# Designing a minibinder against a Rad60/SUMO-like domain

This site asks a binder to combine different kinds of chemistry. A β-strand offers backbone hydrogen bonds amid nonpolar side chains, while a neighboring helix presents lysines and a loop presents an arginine. A binder must cover the greasy surface while accommodating the charges around it.

The target is a Rad60/SUMO-like domain-containing protein from Linum, possibly a single domain of it. Every structure and binding outcome here is computed, not measured.

Target sequence: MAQPEDVEISSGDSGGAGPSQPMIALAIKGQDGEVLHFMVNIHKPIKKLLLNYCQKKLLDLKLLTFLINQRNFDHRKTPAELGLKDRELIVVVMTNYGG

Starting minibinder, 94 residues: SEEEEEEEEEEEEEELFKELLKELEREMKELFSRYGQTVEYDDDDILVFTPPGGLSDEEREEFLNEMRRIMNRFKNSRLIFEFLKDIYEEVKAQ

Predicted complex (target, then binder):
């Protein structure tokens, strides 16, 4: 199996300055074009982030679909389990139940 | 055990970074409030920034100058610096 972590991209955790820690920056972009920026713990379920976004935008999580790289994902997983990278973008669209 | 020792180091590093994020929250909250925006850091360790929109050219320049000052203060944390830079560039492009 190819190494998903090979990685010229792991520069985020090799810093010689400041404390290292398991936080990651994520952004959520709505259909209105507004982007909210978050720092979250990579070991906590991402659903907490999505609920926070919904509260801030006054939206109902049940009416939305969140996508990373145009794909759905399991909201009960953590950013670490999902393999999210620093500065990953989450896109929000209205869930289409019937066209 | 080695596994327990690793967990303690990670917890200590996490606590130090949380203190750094609280400092960032304080600085950014002061700046963002001038433009009617919020910065929030909740008990679930989620720090949220809602960048200002609809700024005049003068307001945008002033905001970006303050952002550069704050970014310089946190330049020793690559994670925080890059996070702030994304916000800076988003507002600059408005």
């Amino acid at each position: 199996m190819a190494q998903p972590e090979d990685v010229e991209i792991s520069s985020g955790d090799s810093g010689g300055a400041g404390p290292s820690q398991p936080m990651i920056a994520l952004a959520i972009k709505g259909q209105d074009g507004e982007v909210l920026h978050f720092m979250v713990n990579i070991h906590k379920p991402i659903k907490k982030l999505l609920l926070n976004y919904c509260q801030k935008k006054l939206l109902d999580l049940k009416l939305l679909t969140f996508l990373i790289n145009q794909r759905n994902f399991d909201h009960r997983k953590t950013p670490a389990e999902l393999g999210l990278k620093d500065r990953e973008l989450i896109v929000v669209v209205m869930t289409n139940y019937g066209g | 055990s080695e596994e327990e020792e690793e967990e303690e180091e990670e917890e200590e590093e996490e606590e130090l970074f949380k203190e750094l994020l609280k400092e960032l929250e304080r600085e950014m909250k002061e700046l963002f409030s001038r433009y009617g925006q919020t910065v929030e850091y909740d008990d679930d360790d989620i720090l949220v920034f809602t960048p200002p929109g609809g700024l005049s050219d003068e307001e945008r320049e002033e905001f970006l100058n303050e952002m550069r000052r704050i970014m310089n203060r946190f330049k020793n944390s690559r994670l925080i610096f890059e996070f702030l830079k994304d916000i800076y560039e988003e507002v600059k492009a408005q």

Initially, the binder's strand 2 pairs with the target backbone at H37 and M39. Binder helix 1 lies against target Q21, P22 and M23, helix 3 covers the target's sheet and reaches R87, and strand 1 faces target N52 and K56. Each design makes one edit to the incumbent, the best binder so far, and is compared with it.

## Design 1: E40W

The predicted effect of E40W on binding is neutral. Binder E40, on strand 1, rests against target K56 and forms a salt bridge with it. Tryptophan gives up the charge pair but still touches the lysine, and its broad ring may make up the difference. The starting design remains the incumbent.

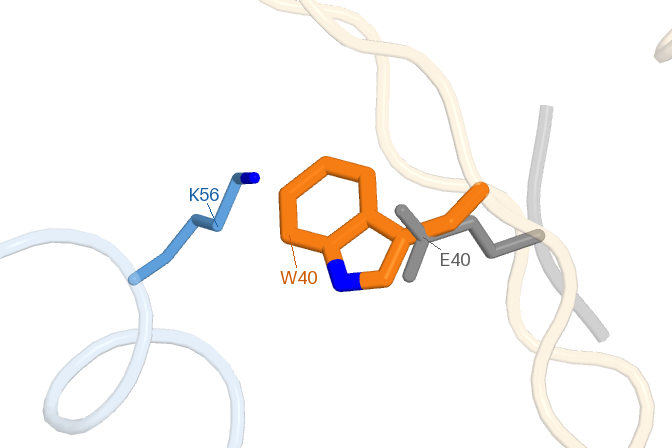
E40W beside target K56, with the old side chain in gray, the new one in orange and target residues in blue. Here and below, any dashes link polar atoms that lie close in one sampled model; some don't hold up in repeat predictions, and the text doesn't count them.

## Design 2: D42T

Swapped into the incumbent, D42T boosts predicted binding. Binder D42, on strand 1, hydrogen-bonds to target N52, whereas threonine only grazes it, and binder E40 also stops packing against target K56. These contacts do not explain the gain. Threonine is β-branched and suits strands better than aspartate does, so it may steady the binder's sheet. D42T is carried forward.

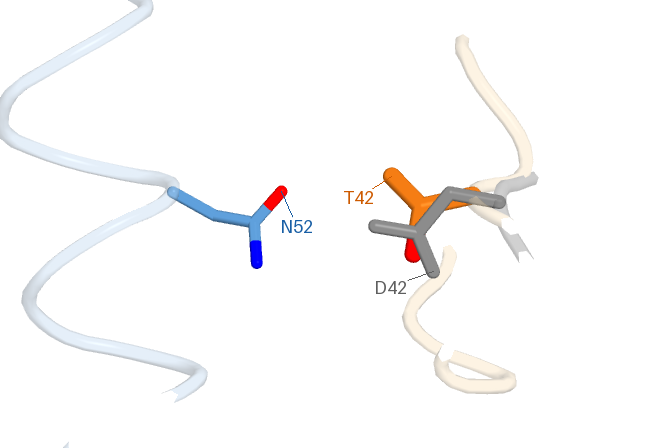
Close-up of D42T with target N52.

## Design 3: L21M

L21M leaves the design a weaker binder in the model. On binder helix 1, leucine rests against target M23, while methionine contacts target M39 instead. Both side chains are nonpolar, but the more flexible methionine may pay a greater price for being held in place. L21 stays.

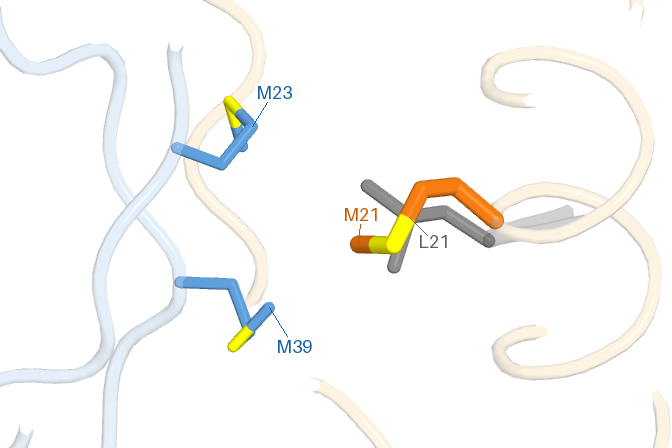
Close-up of L21M with target M23 and M39.

## Design 4: F49H

F49H is predicted to be strongly affinity-reducing. Binder F49, on strand 2, makes a backbone hydrogen bond with target H37. Histidine loses that bond and lies against target L36 and K56.

Further along, binder I46 gains a backbone bond to target M39 but leaves target V40, and binder D45 trades its salt bridge with target K44 for contacts at target V40 and N41. The smaller, more polar ring appears to disturb the alignment of the paired strands. The edit is dropped.

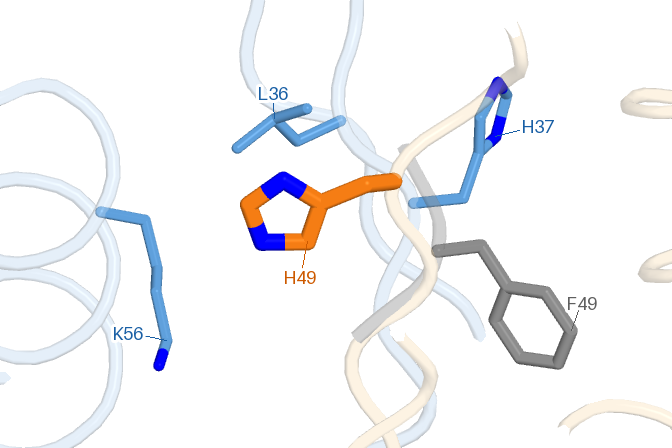
Close-up of F49H with target L36, H37 and K56.

## Design 5: L47I

The L47I edit badly hurts predicted binding. Either residue at this strand 2 position makes the backbone hydrogen bond to target M39. Elsewhere, binder D45 loses its salt bridge to target K44, and binder E40 regains packing on target K56. These shifts hardly explain so large a loss. Isoleucine branches closer to the backbone and may fit the surrounding side chains poorly. L47 stays.

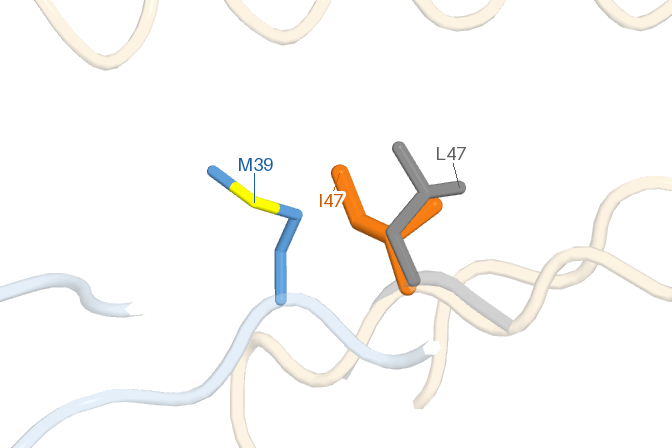
Close-up of L47I with target M39.

## Design 6: E82V

For the E82V variant, predicted affinity falls far below the incumbent's. Binder E82, on helix 3, forms a salt bridge with target R87. The variant has no reliably predicted binding position, so its contacts cannot be read. Valine removes the negative charge and favors helices less than glutamate, and either could contribute. E82 is retained.

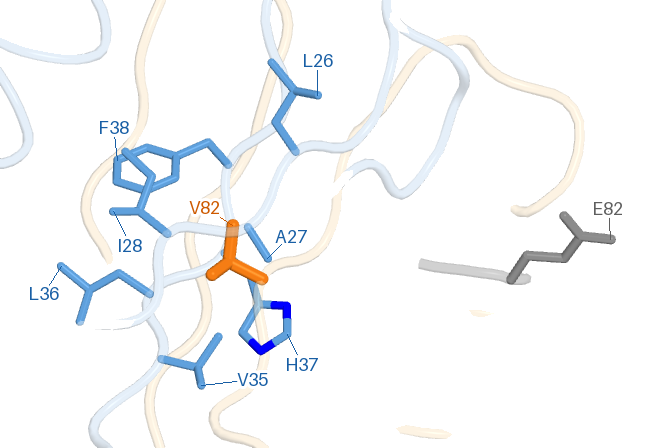
E82V laid onto the earlier design's pose, with target L26, A27, I28 and V35 through F38.

## Design 7: D86E

The computed effect of D86E on binding is negative. Binder D86, on helix 3, packs against target R87 and forms a salt bridge with it. Glutamate keeps both interactions and also touches target H37, so the contacts offer no clear cause. The shorter aspartate may hold the same charge pair with less flexibility. D86 stays.

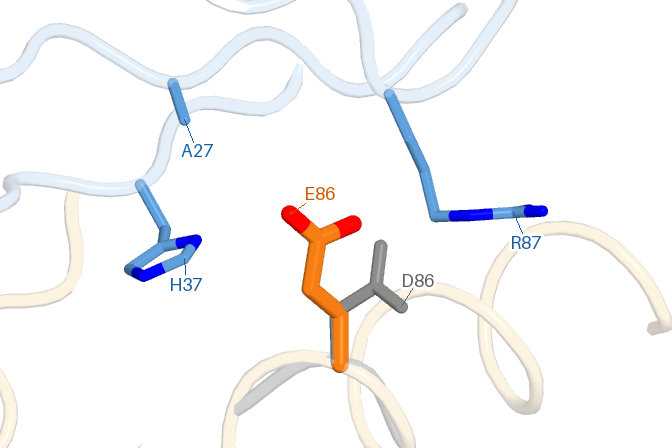
D86E with target A27, H37 and R87, the old binder laid onto the new pose.

## Design 8: E10L

Introduced into the incumbent, E10L impairs predicted binding. Neither residue at this position on binder helix 1 keeps a consistent contact with the target, and the only change is that binder E40 packs against target K56. The interface does not account for the loss, though a leucine with no partner may leave greasy surface exposed. The edit is discarded.

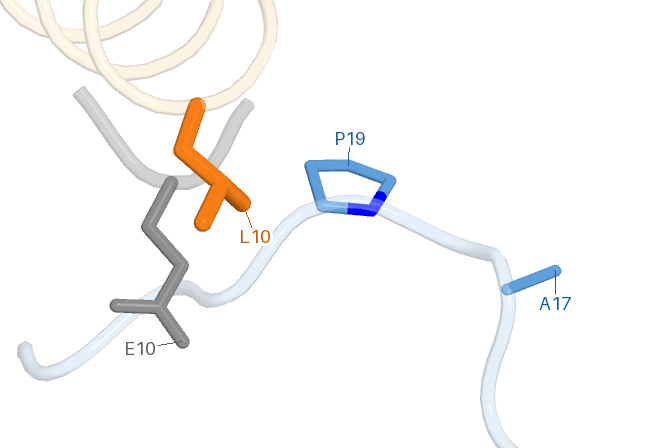
Close-up of E10L with target A17 and P19.

## Design 9: E40M

E40M makes for a weaker predicted binder. The strand 1 glutamate's salt bridge to target K56 gives way to nonpolar contact with the same lysine. Tryptophan made a similar trade at no cost, though before D42T, so losing the charge is not a full explanation. Methionine's slimmer side chain may offer less in return. E40 stays.

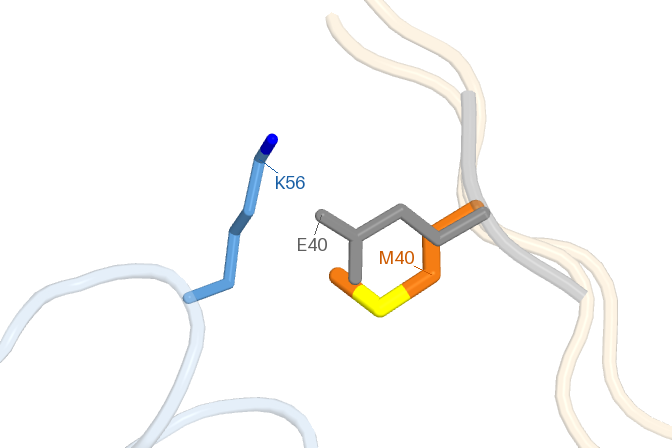
Close-up of E40M with target K56.

## Design 10: F83L

F83L is predicted to be strongly affinity-enhancing. On binder helix 3, phenylalanine contacts target A25, H37, F38 and M39, while leucine keeps only A25 and H37. Around it, binder L21 gains packing on target M39, binder F49 packs against target H37, and binder T42 hydrogen-bonds to target N52. The salt bridge from binder D45 to target K44 disappears.

A plausible reading is that the rigid ring is too bulky here, and that leucine lets the rest of the binder settle while staying nonpolar. The incumbent now carries D42T+F83L.

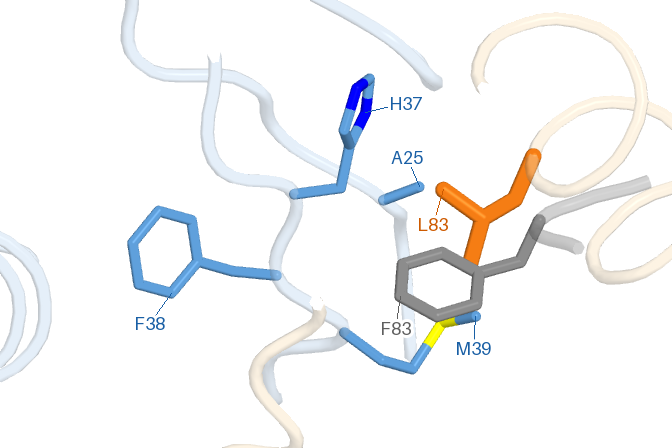
Close-up of F83L with target A25, H37, F38 and M39.

## Design 11: L47I

On this new background, L47I severely hurts modelled binding. The strand 2 backbone bond to target M39 persists, and binder F49 and L83 gain contact with that methionine. However, binder I46 leaves target F38, binder E14 leaves target P22, and binder D44 loses its hydrogen bond to target N52. A large loss on both backgrounds suggests that leucine's shape matters here. L47 is kept.

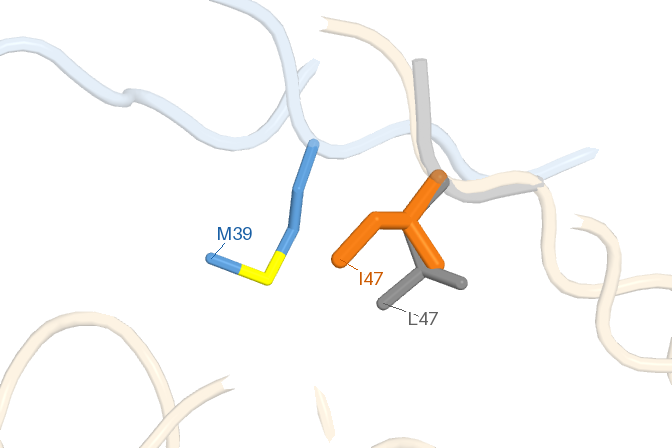
Close-up of L47I with target M39.

## Design 12: P51M

With P51M, predicted affinity drops sharply relative to the incumbent. Binder P51, in the loop after strand 2, rests against target H37, as does methionine. Binder helix 1 and D45 gain contacts, but on strand 1, T38 loses its hydrogen bond to target K56 and T42 lets go of target N52. Proline restricts the backbone, so replacing it may shift how the binder's sheet sits. P51 stays.

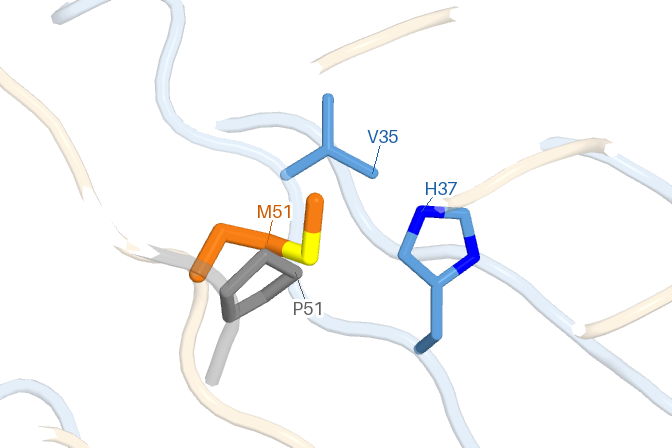
P51M with target V35 and H37, the old binder laid onto the new pose.

## Design 13: D44G

The predicted effect of D44G on binding is negative. Binder D44, in the loop between the strands, packs and forms a salt bridge with target K48, and hydrogen-bonds to target N52. Glycine has no side chain to do any of this and may loosen the loop. New packing on target M39 and K56 apparently does not compensate, and contacts with target Q21, P22 and L49 also go. D44 is retained.

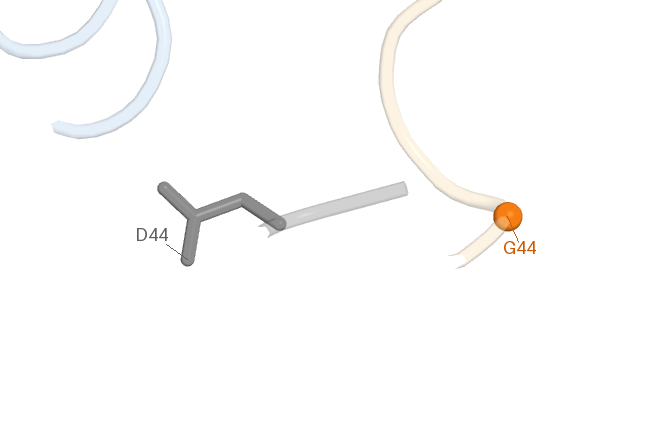
D44G with the old binder laid onto the new pose and no target residue close enough to be drawn.

## Design 14: L83Q

Swapped into the incumbent, L83Q weakens predicted binding. Glutamine on binder helix 3 still touches target A25, but loses leucine's contact with target H37 and hydrogen-bonds to the backbone of target F38. Binder T42 and D44 both lose their bonds to target N52. The new bond probably fails to repay the cost of putting an amide against a largely nonpolar patch. L83 stays.

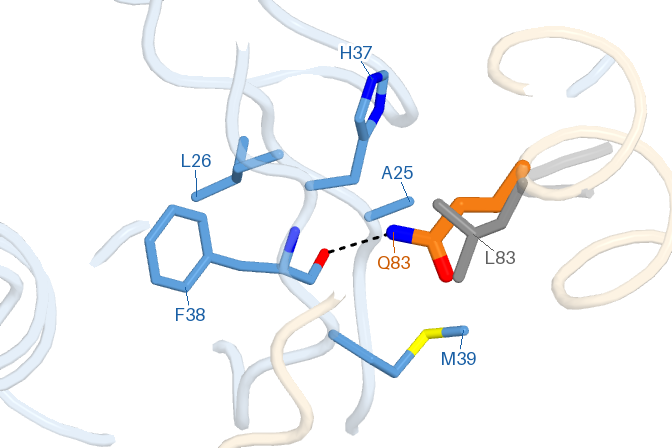
L83Q with target A25, L26, H37, F38 and M39, the old binder laid onto the new pose.

## Design 15: E90A

E90A leaves a binder that is expected to be weaker. Binder E90, late in helix 3, lies against target V35 and hydrogen-bonds to target H37. Alanine is too short to maintain either contact, which likely explains the loss. Binder F17, L47 and L83 pick up contact with target M39 as binder L21 gives it up. The edit is not kept.

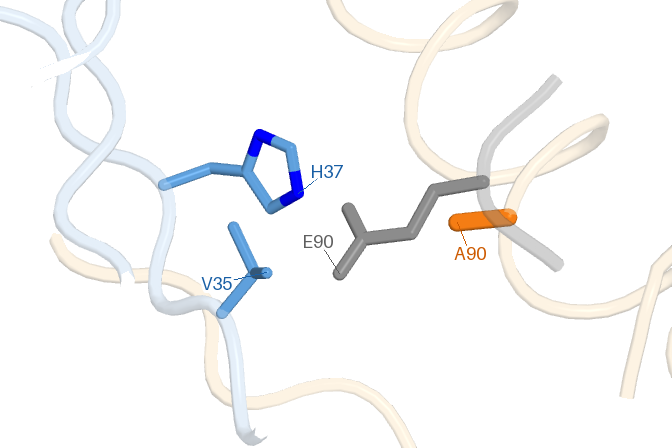
Close-up of E90A with target V35 and H37.

## Design 16: F17E

The model marks F17E as affinity-reducing. Binder F17, on helix 1, covers target Q21 and M23, whereas glutamate makes no lasting contact. Binder E14 also leaves target P22, and binder T42 and D44 lose their hydrogen bonds to target N52, although packing grows at target A25 and M39. A carboxylate is probably a poor substitute for an aromatic ring beside a methionine. F17 stays.

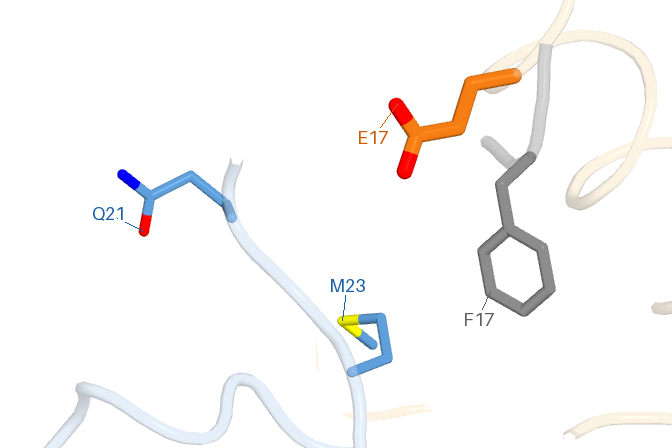
Close-up of F17E with target Q21 and M23.

## Design 17: P51V

The P51V edit greatly hurts predicted binding. Valine in this binder loop scarcely reaches target H37. As with methionine, binder T38 and T42 lose their hydrogen bonds to target K56 and N52, while some packing appears elsewhere. Since methionine keeps the H37 contact and also fares very poorly, proline's backbone constraint is the likelier thing to be missed. P51 is retained.

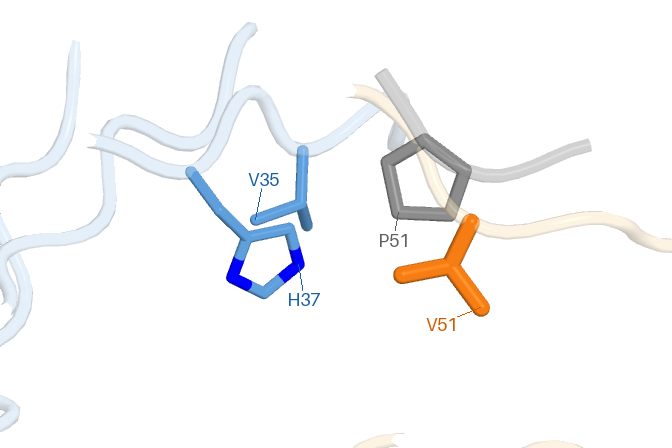
Close-up of P51V with target V35 and H37.

## Design 18: I46Q

For the I46Q variant, predicted affinity stays about level. Binder I46, on strand 2, contacts target F38, V40 and L49. Glutamine keeps V40 and L49 and exchanges F38 for a hydrogen bond to target N52, while binder D44 loses its salt bridge to target K48. Gains and losses seem to balance at this border between nonpolar and polar surface. The incumbent is unchanged.

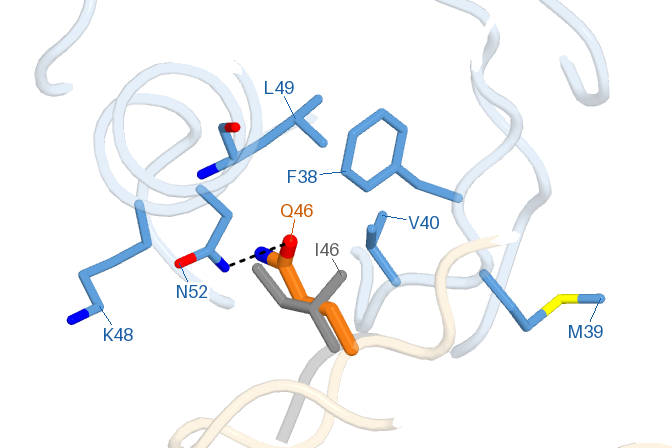
Close-up of I46Q with target F38, M39, V40, K48, L49 and N52.

## Design 19: E40D

The computed effect of E40D on binding is negative. Aspartate on binder strand 1 preserves the salt bridge to target K56, and binder D45 regains one with target K44. However, binder T42 and D44 each lose an interaction with target N52, and binder E14 leaves target P22. The shorter side chain may reach the lysine only by shifting its neighbors, so charge alone seems insufficient here. E40 stays.

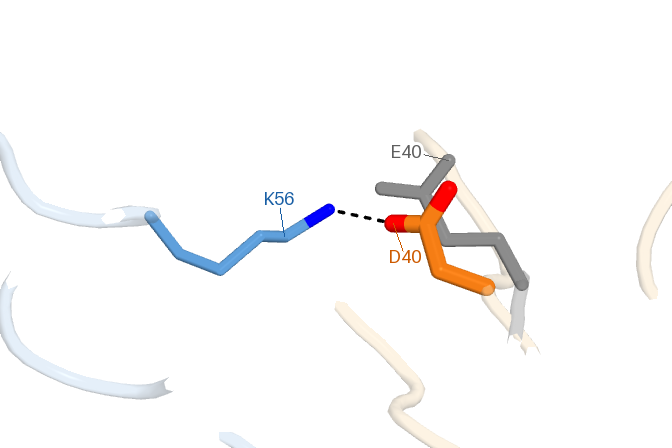
Close-up of E40D with target K56.

## The best design

The best design is D42T+F83L. It is predicted to bind far better than the starting minibinder, with a confidently modelled interface.

Final sequence: SEEEEEEEEEEEEEELFKELLKELEREMKELFSRYGQTVEYTDDDILVFTPPGGLSDEEREEFLNEMRRIMNRFKNSRLIFELLKDIYEEVKAQ

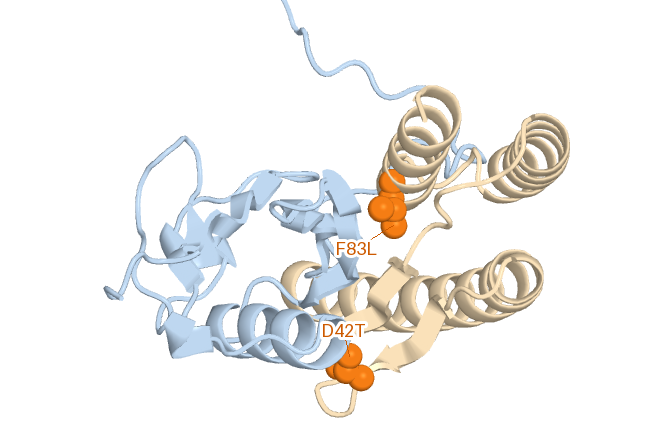
The whole final complex, with the target in pale blue, the binder in pale orange and side chains that differ from the start as orange spheres.

## What this target wants from a binder

The predictions favor a binder strand paired with the target backbone at H37 and M39, with leucine at binder position 47, phenylalanine at 49 and proline just beyond at 51. Every substitution tried at these positions carries a large predicted cost, even leucine to isoleucine. Binder position 46 is more forgiving, accepting isoleucine or glutamine.

Over target A25 and H37, binder position 83 does best with a medium-sized nonpolar side chain: leucine beats both phenylalanine and glutamine. On helix 1, the predictions favor keeping F17 against target Q21 and M23, and leucine at 21.

Around the edge, they favor binder E82 and D86 facing target R87, binder D44 at target K48, binder E90 at target H37, and threonine at binder position 42 beside target N52. Opposite target K56, glutamate at binder position 40 outperforms aspartate and methionine, while tryptophan matches it on the starting design.

The edits to avoid are those that disturb the paired strand, strip these polar contacts, or add a nonpolar side chain with no partner. Retained or added contacts do not guarantee better predicted binding, and how the whole binder fits appears to matter more.